The target was Redoxin, from an unclassified Methylomonas.

Target sequence: MSMSAPPPSAVLIAVLTLSIPALAENNVVPACVYTTMDSQPATPLHNYQGKVVYLDFWASWCGPCVESFPFMNQLHTDLHSQGLEVVAVNLDEDLADGQAFLAQHPPKFTVVADADQQCARQLALKAMPSTYLIDRKGIIRATHLGFRAGEAAEFRKTVEAVLKEAP

Starting binder sequence: MKKKKKKRKKFQLPEGMDPEERFSSLIFYLKLTMREMKRLLKELIEEARNGGDPEEMRELAEEFEEEYEEFKEVLEAFEEEIEKLQ

The predicted pose of the binder on its target:
């Protein structure tokens, strides 16, 4: 008779059976658990069904992220009523650093945290910042590596085009 | 039989980024690899504490070595980036 807690293999089997790489390979955003910037449960991404999501990963130590925040504020201001949700994911290990950044760069959009960088790893982030444009069906339609002000107008046109697609 | 070492893909930054973006991205990768090495060390210590199954410990050590190799490659890329700025 086993005298131990559930064997490690039972945990590994559950993880393996719940890990369905085919869903990730279909450009669907992995199910990630984010928190608020004060470590409380945040709105899950699936609650944005029917909306276009502009998902941005940033950190307080990221110089180019300073320039992306005004662009994201403008997107929210102009397009939120048309069904755009801007969601900026903080990657600072110490949330106080991210909070200090937000105090200097006040967002008009939703900010959440991925303090253990689990979601960044699942998405295989390749740059800081990184942005994912997710259509109303939850499919990744575009990825933008970094942020360069000269490319903002073209990326905005891509956002607008996805917003005009039928639900 | 000897377990054949998996051939790793050499670390490379994406093309088309400016120097600040490359710098921020390299810092991100350094942080990510360091966090993973710390996690693996904790698991190795815990396995040793709980009886130290040789196969589990060997697998954890191999994972640690793989992460350490990536860390070194990222650090080398970081040093090269610093030289470009000078």
């Amino acid at each position: 008779m086993s005298m131990s807690a559930p064997p490690p293999s039972a945990v590994l089997i559950a993880v393996l059976t719940l890990s369905i790489p085919a869903l990730a390979e279909n450009n669907v955003v992995p199910a990630c658990v984010y928190t608020t910037m004060d470590s409380q449960p945040a709105t899950p991404l699936h609650n944005y069904q029917g909306k276009v999501v502009y998902l941005d990963f940033w950190a307080s130590w990221c110089g180019p992220c300073v320039e992306s925040f005004p662009f994201m504020n403008q997107l929210h201001t102009d397009l939120h009523s048309q069904g755009l949700e801007v969601v900026a994911v903080n990657l600072d290990e110490d949330l106080a650093d991210g909070q200090a950044f937000l105090a200097q760069h006040p967002p008009k959009f939703t900010v959440v945290a991925d303090a253990d960088q689990q979601c960044a790893r699942q998405l295989a982030l390749k740059a800081m910042p990184s942005t994912y444009l997710i259509d109303r069906k939850g499919i990744i339609r575009a990825t933008h590596l970094g942020f360069r002000a000269g490319e903002a107008a073209e990326f905005r046109k891509t956002v607008e085009a996805v917003l005009k697609e039928a639900p | 039989m000897k377990k054949k070492k998996k051939k790793r893909k050499k670390f490379q930054l994406p093309e088309g980024m400016d120097p600040e973006e490359r710098f921020s991205s390299l810092i991100f990768y350094l942080k990510l690899t360091m966090r993973e090495m710390k996690r693996l060390l904790k698991e190795l210590i815990e396995e040793a504490r709980n009886g130290g199954d040789p196969e589990e410990m060997r697998e954890l050590a191999e994972e640690f070595e793989e992460e350490y190799e990536e860390f070194k490659e990222v650090l080398e890329a970081f040093e090269e980036e610093i030289e470009k700025l000078q």

All structures and binding effects described here were predicted by computation, and none was measured.

The first round made the edit Phe28Thr in the binder's first helix, where the phenylalanine lay against target Trp61, Leu91, Ala120, Leu125 and Met128. The variant ranked worse than the starting design. It could not be placed reliably on the target, probably because a small, polar threonine cannot cover this hydrophobic patch.

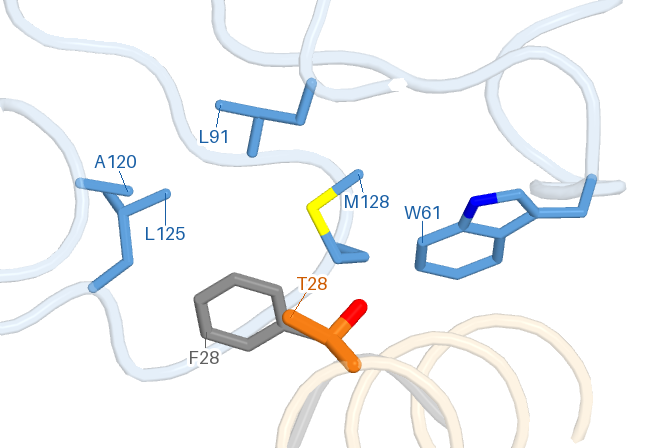
Phe28Thr overlaid on the earlier pose, with the old side chain in gray, the new one in orange, and target Trp61, Leu91, Ala120, Leu125 and Met128 in blue. Each close-up shows one of several predicted models, with close polar atoms joined by dashes; the description keeps to bonds found in a majority of the models.

Ser24Asn, one helical turn away, replaced a serine that rested on target Cys62. Predicted binding was greatly reduced, and no dependable complex emerged. The space beside the target's loop may be too tight for the longer amide.

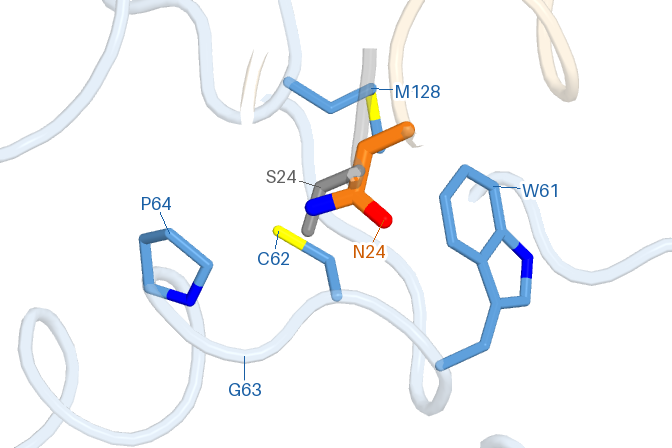
Ser24Asn beside target Trp61, Cys62, Pro64 and Met128.

The next round combined Met17Ile, in a binder loop, with Ser25Asp and Lys31Leu in the first helix. Met17 had grazed target Ala127 and Arg148, Ser25 had touched target Ala127 and hydrogen-bonded to the Met128 backbone, and Lys31 had leaned on target Trp61. The result was a large predicted loss, with no trustworthy binding geometry. Burying a carboxylate against the target's backbone is a plausible cause, though the edits were not separated.

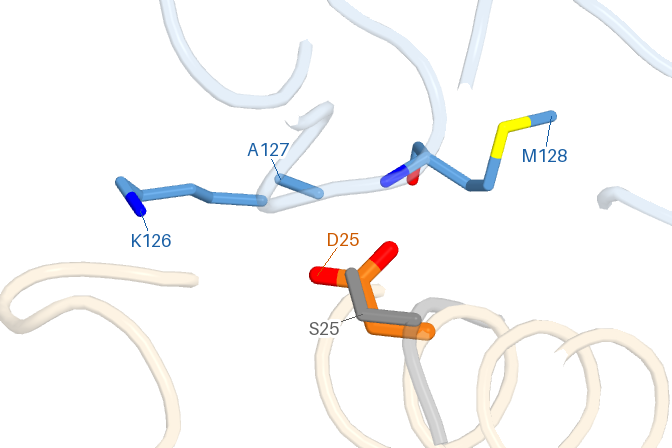
Ser25Asp overlaid on the earlier pose, with target Lys126, Ala127 and Met128.

Glu21Asp and Phe28Ile were tried together. In the first helix, Glu21 had touched target Pro64 and Gly146, hydrogen-bonded to the Phe147 backbone and formed a salt bridge with Arg148, while Phe28 covered the hydrophobic patch. The pair was predicted to be deleterious, so the starting design stood. The variant's placement was uncertain, as with Phe28Thr, which suggests that the aromatic ring was missed, although the shorter acid may have contributed.

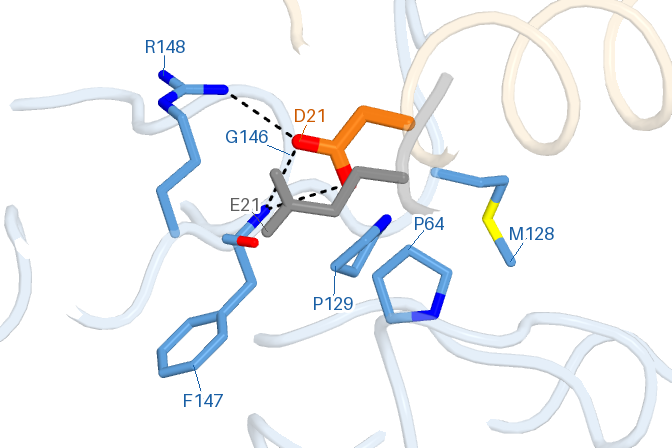
Glu21Asp among target Pro64, Gly146, Phe147 and Arg148.

Ser25Thr and Met34Lys, both in the first helix, changed the serine beside target Ala127 and Met128 and a methionine with no persistent target contact. The modelled interaction got stronger, and both edits were kept. Thr25 preserved the serine's packing and hydrogen bond, while Lys34 found no steady partner, so the contacts do not explain the gain. Threonine's extra methyl may have given a closer fit, or lysine may have suited an exposed site.

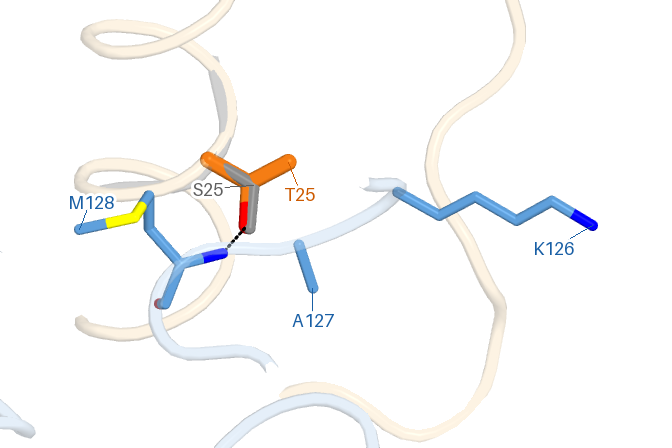
Ser25Thr beside target Lys126, Ala127 and Met128.

In the binder's second helix, Glu67Ala replaced a glutamate that formed a salt bridge with target Arg121. The variant ranked worse than the best design so far. Alanine made no lasting contact, and binder Glu36 also lost its packing and salt bridge with Arg121. Acidic partners for this arginine appeared to be useful.

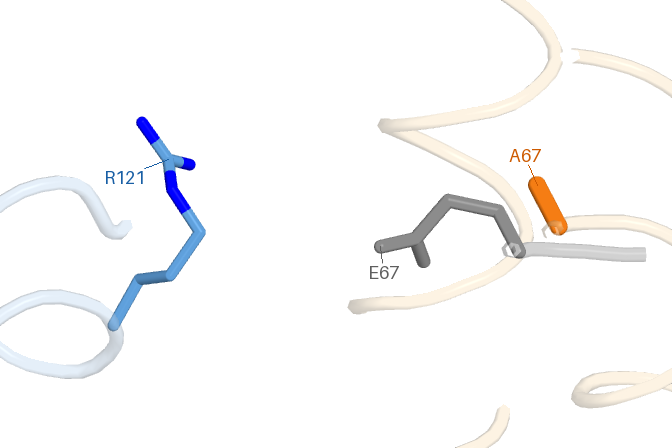
Glu67Ala with target Arg121.

Glu21Thr revisited the glutamate that reached target Pro64, Gly146, Phe147 and Arg148. Predicted binding was improved, and the edit was carried forward. Thr21 touched only target Gly146, binder Asp18 settled against target Arg148, and the bridge from binder Glu67 to target Arg121 disappeared. A gain despite lost polar bonds is hard to read from contacts alone. Perhaps the glutamate's bonds had not repaid the cost of stripping water from its charge.

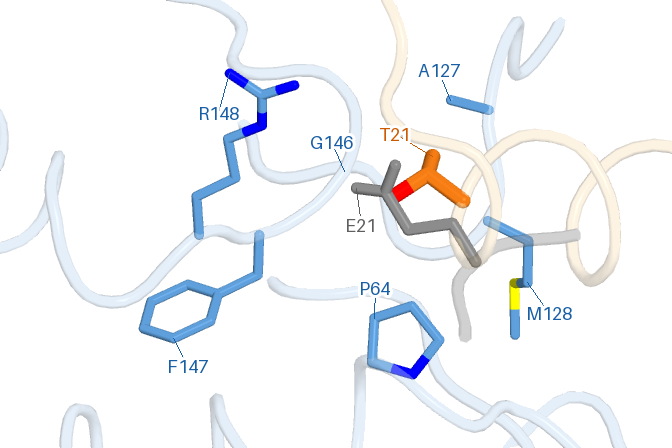
Glu21Thr among target Pro64, Gly146, Phe147 and Arg148.

Thr21Leu and Ile27His then altered that threonine, beside target Gly146, and a first-helix isoleucine lying on target Trp61. The modelled interaction got weaker, and neither edit was kept. Both new residues retained those partners. Binder Met17 and Ser24 gained packing on target Ala127 and Pro64, respectively, but binder Asp18 left target Arg148. The larger leucine may have shifted the neighbouring loop, or the more polar histidine may have suited the tryptophan less well.

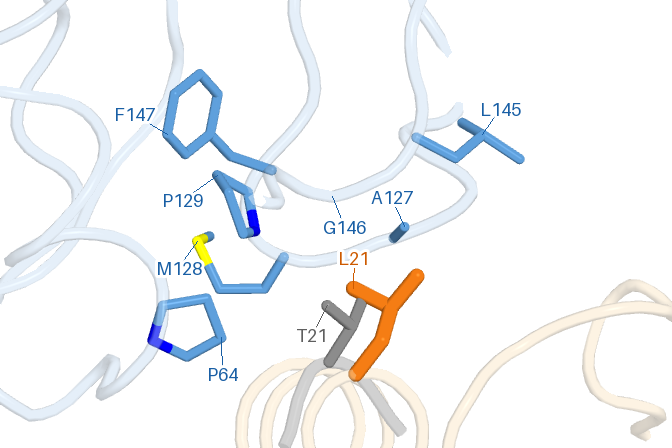
Thr21Leu among target Pro64, Ala127, Met128 and Gly146.

The following round made three edits along the first helix: Tyr29His, Arg35Leu and Lys38Arg. Tyr29 had hydrogen-bonded to the backbone of target Leu125. Arg35 had touched target Glu93 and Asp116 and bonded to the Ala115 backbone, while Lys38 had no regular partner. The set was predicted to be beneficial and became the best design so far.

His29 now lay against target Lys126 and hydrogen-bonded to its backbone, and Leu35 rested on target Glu93, Asp116 and Gln117. Binder Arg38 and the previously introduced Lys34 both formed salt bridges with target Glu93, and binder Glu67 regained target Arg121. Removing Arg35 may have freed Glu93 for the neighbouring basic residues, but no single edit can take the credit.

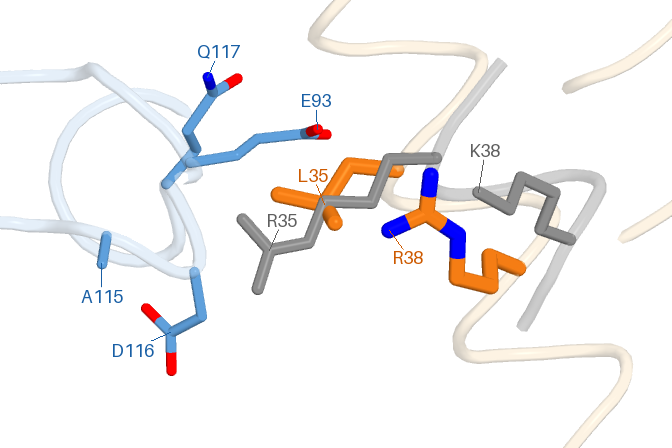
Arg35Leu and Lys38Arg with target Glu93, Ala115, Asp116 and Gln117.

Leu32Arg and Arg49Lys, in the first helix, came with Arg58Lys in the second. Of the old residues, only Leu32 met the target, at Gln117 and Arg121. Predicted binding was essentially unchanged, and the edits were set aside. Arg32 only brushed target Gln117, binder Arg39 came near the like-charged target Arg121, and binder Phe28 and Glu67 lost target Ala120 and Arg121, respectively. These shifts look unfavorable, and the contacts leave their tolerance unexplained.

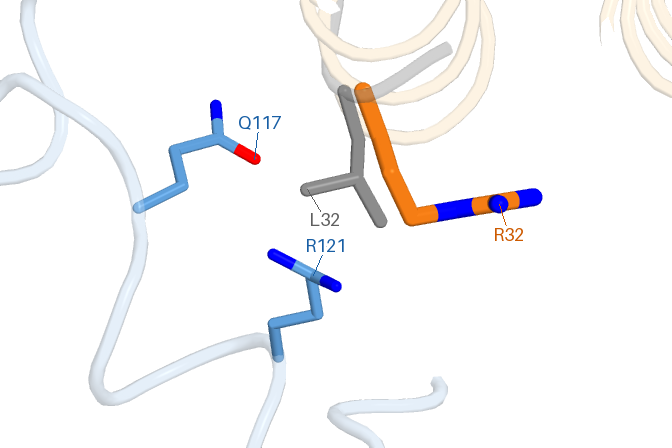
Leu32Arg beside target Gln117 and Arg121.

Thr25Tyr replaced the threonine that touched target Ala127 and bonded to the Met128 backbone. The variant ranked far worse, and no credible bound arrangement was found. Since serine and threonine both fitted here, the likely reason is that a bulky ring cannot bring its hydroxyl to the same spot without pushing the helix away.

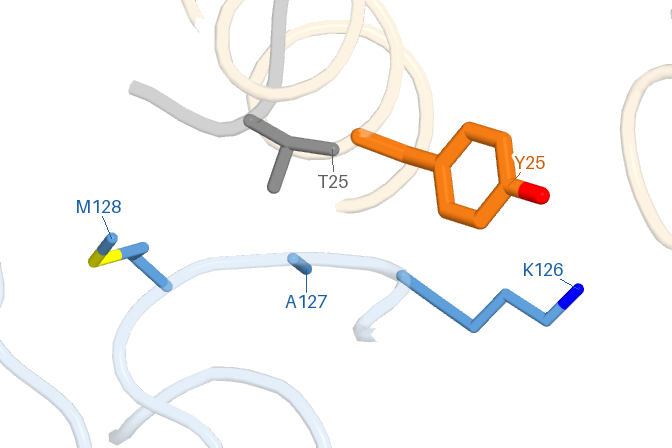
Thr25Tyr beside target Lys126, Ala127 and Met128.

Glu20Ile, Ile27Met and His29Asp changed first-helix residues that had contacted, in turn, target Gly63 and Pro64, target Trp61, and target Lys126. The modelled interaction got much weaker. Ile20 and Met27 held the same partners, but Asp29 lost touch with the target, and binder Arg38 and Glu67 lost their salt bridges. Suspicion falls on the aspartate, which is shorter than histidine and cannot normally donate a hydrogen bond through its side chain, though it was not tested alone.

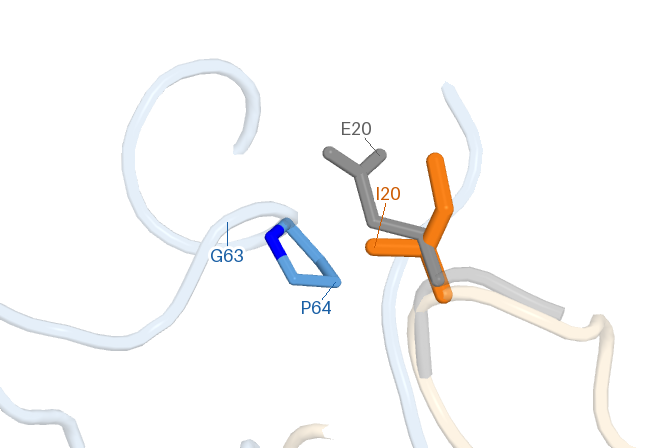
Glu20Ile beside target Gly63 and Pro64.

Phe28Trp enlarged the ring that lay among target Trp61, Leu91, Ala120, Leu125 and Met128. This was a predicted loss. Tryptophan added a hydrogen bond to target Gln117 but no longer touched Leu91 or Ala120, while binder His29 lost its hydrogen bond and binder Glu67 its salt bridge. The indole probably could not seat as deeply as the phenyl ring.

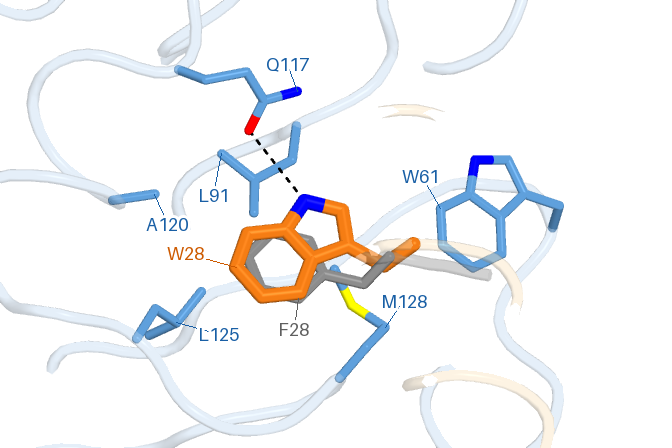
Phe28Trp among target Trp61, Leu91, Gln117, Ala120, Leu125 and Met128.

Leu32Phe returned to the leucine lying on target Gln117 and Arg121. The edit was predicted to be neutral and was not adopted. Phe32 kept both partners and added target Ala120, but binder Phe28 lost that same residue. At target Arg121, binder Glu36 lost its packing and binder Glu67 its salt bridge. The ring seems merely to have traded one set of contacts for another.

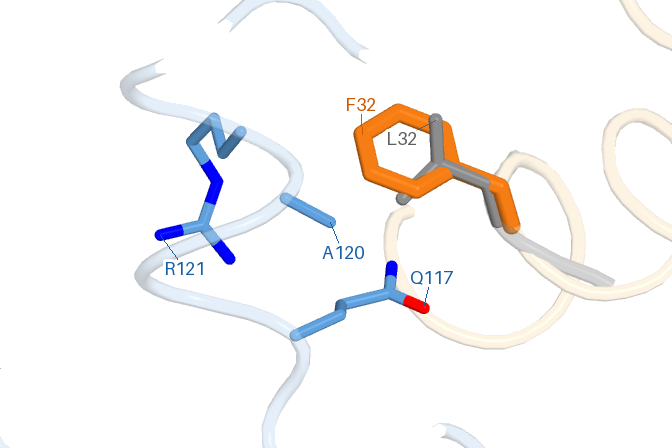
Leu32Phe with target Gln117, Ala120 and Arg121.

Met17Leu and Glu20Asp changed the loop methionine that skimmed target Ala127 and the glutamate resting on target Gly63 and Pro64. The variant ranked about level with the best design so far, which was retained. Leu17 packed against target Ala127 and Leu145, whereas the shorter Asp20 reached only Pro64. Added packing in one place may have offset its loss in the other.

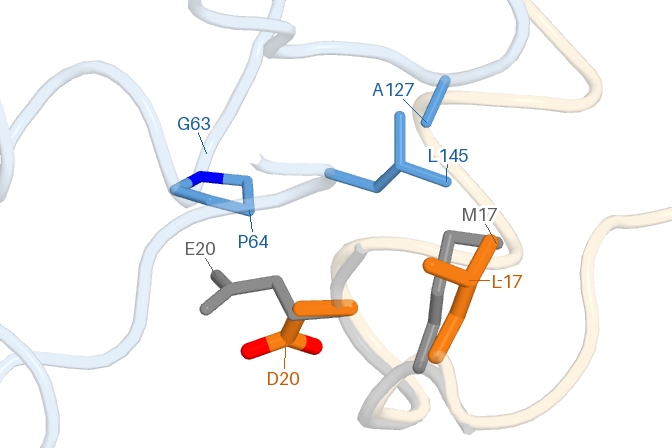
Met17Leu and Glu20Asp with target Gly63, Pro64, Ala127 and Leu145.

The best design overall carried Glu21Thr, Ser25Thr, Tyr29His, Met34Lys, Arg35Leu and Lys38Arg. It ranked far better than the starting design, and its interface was predicted with confidence.

Final binder sequence: MKKKKKKRKKFQLPEGMDPETRFSTLIFHLKLTKLEMRRLLKELIEEARNGGDPEEMRELAEEFEEEYEEFKEVLEAFEEEIEKLQ

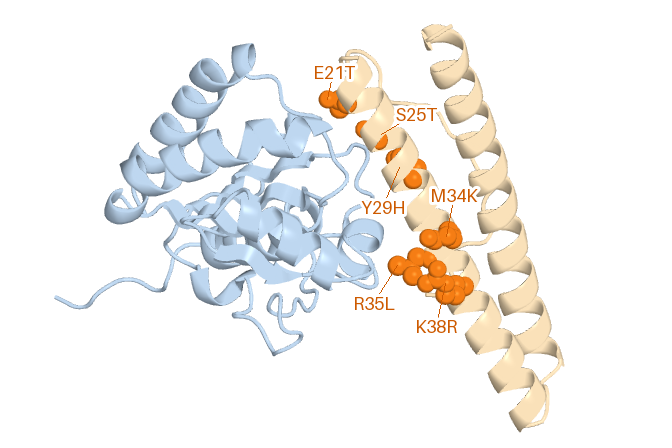
The whole final complex, with the target in pale blue, the binder in pale orange, and the side chains that differ from the start as orange spheres.

Against this target, the predictions favored a binder helix anchored by phenylalanine at position 28, seated among target Trp61, Leu91, Ala120, Leu125 and Met128. Beside it, they favored small hydroxyl residues at binder positions 24 and 25, both bonding to the backbone of target Met128, and threonine over glutamate at 21. As a group, binder His29 at target Lys126, Leu35 near target Asp116, and basic residues at 34 and 38 facing target Glu93 also fared well, as did binder glutamates at 36 and 67 facing target Arg121. Binder positions 17, 20 and 32 tolerated some variation.

The clearest things to avoid were threonine or tryptophan at 28, asparagine at 24, tyrosine at 25 and removal of the acid at 67. Aspartate at 25 or 29 was also suspect, though tried only in combination. At the centre of this interface, the predictions appeared to favor side chains that fitted the available space, with complementary charges around the edge.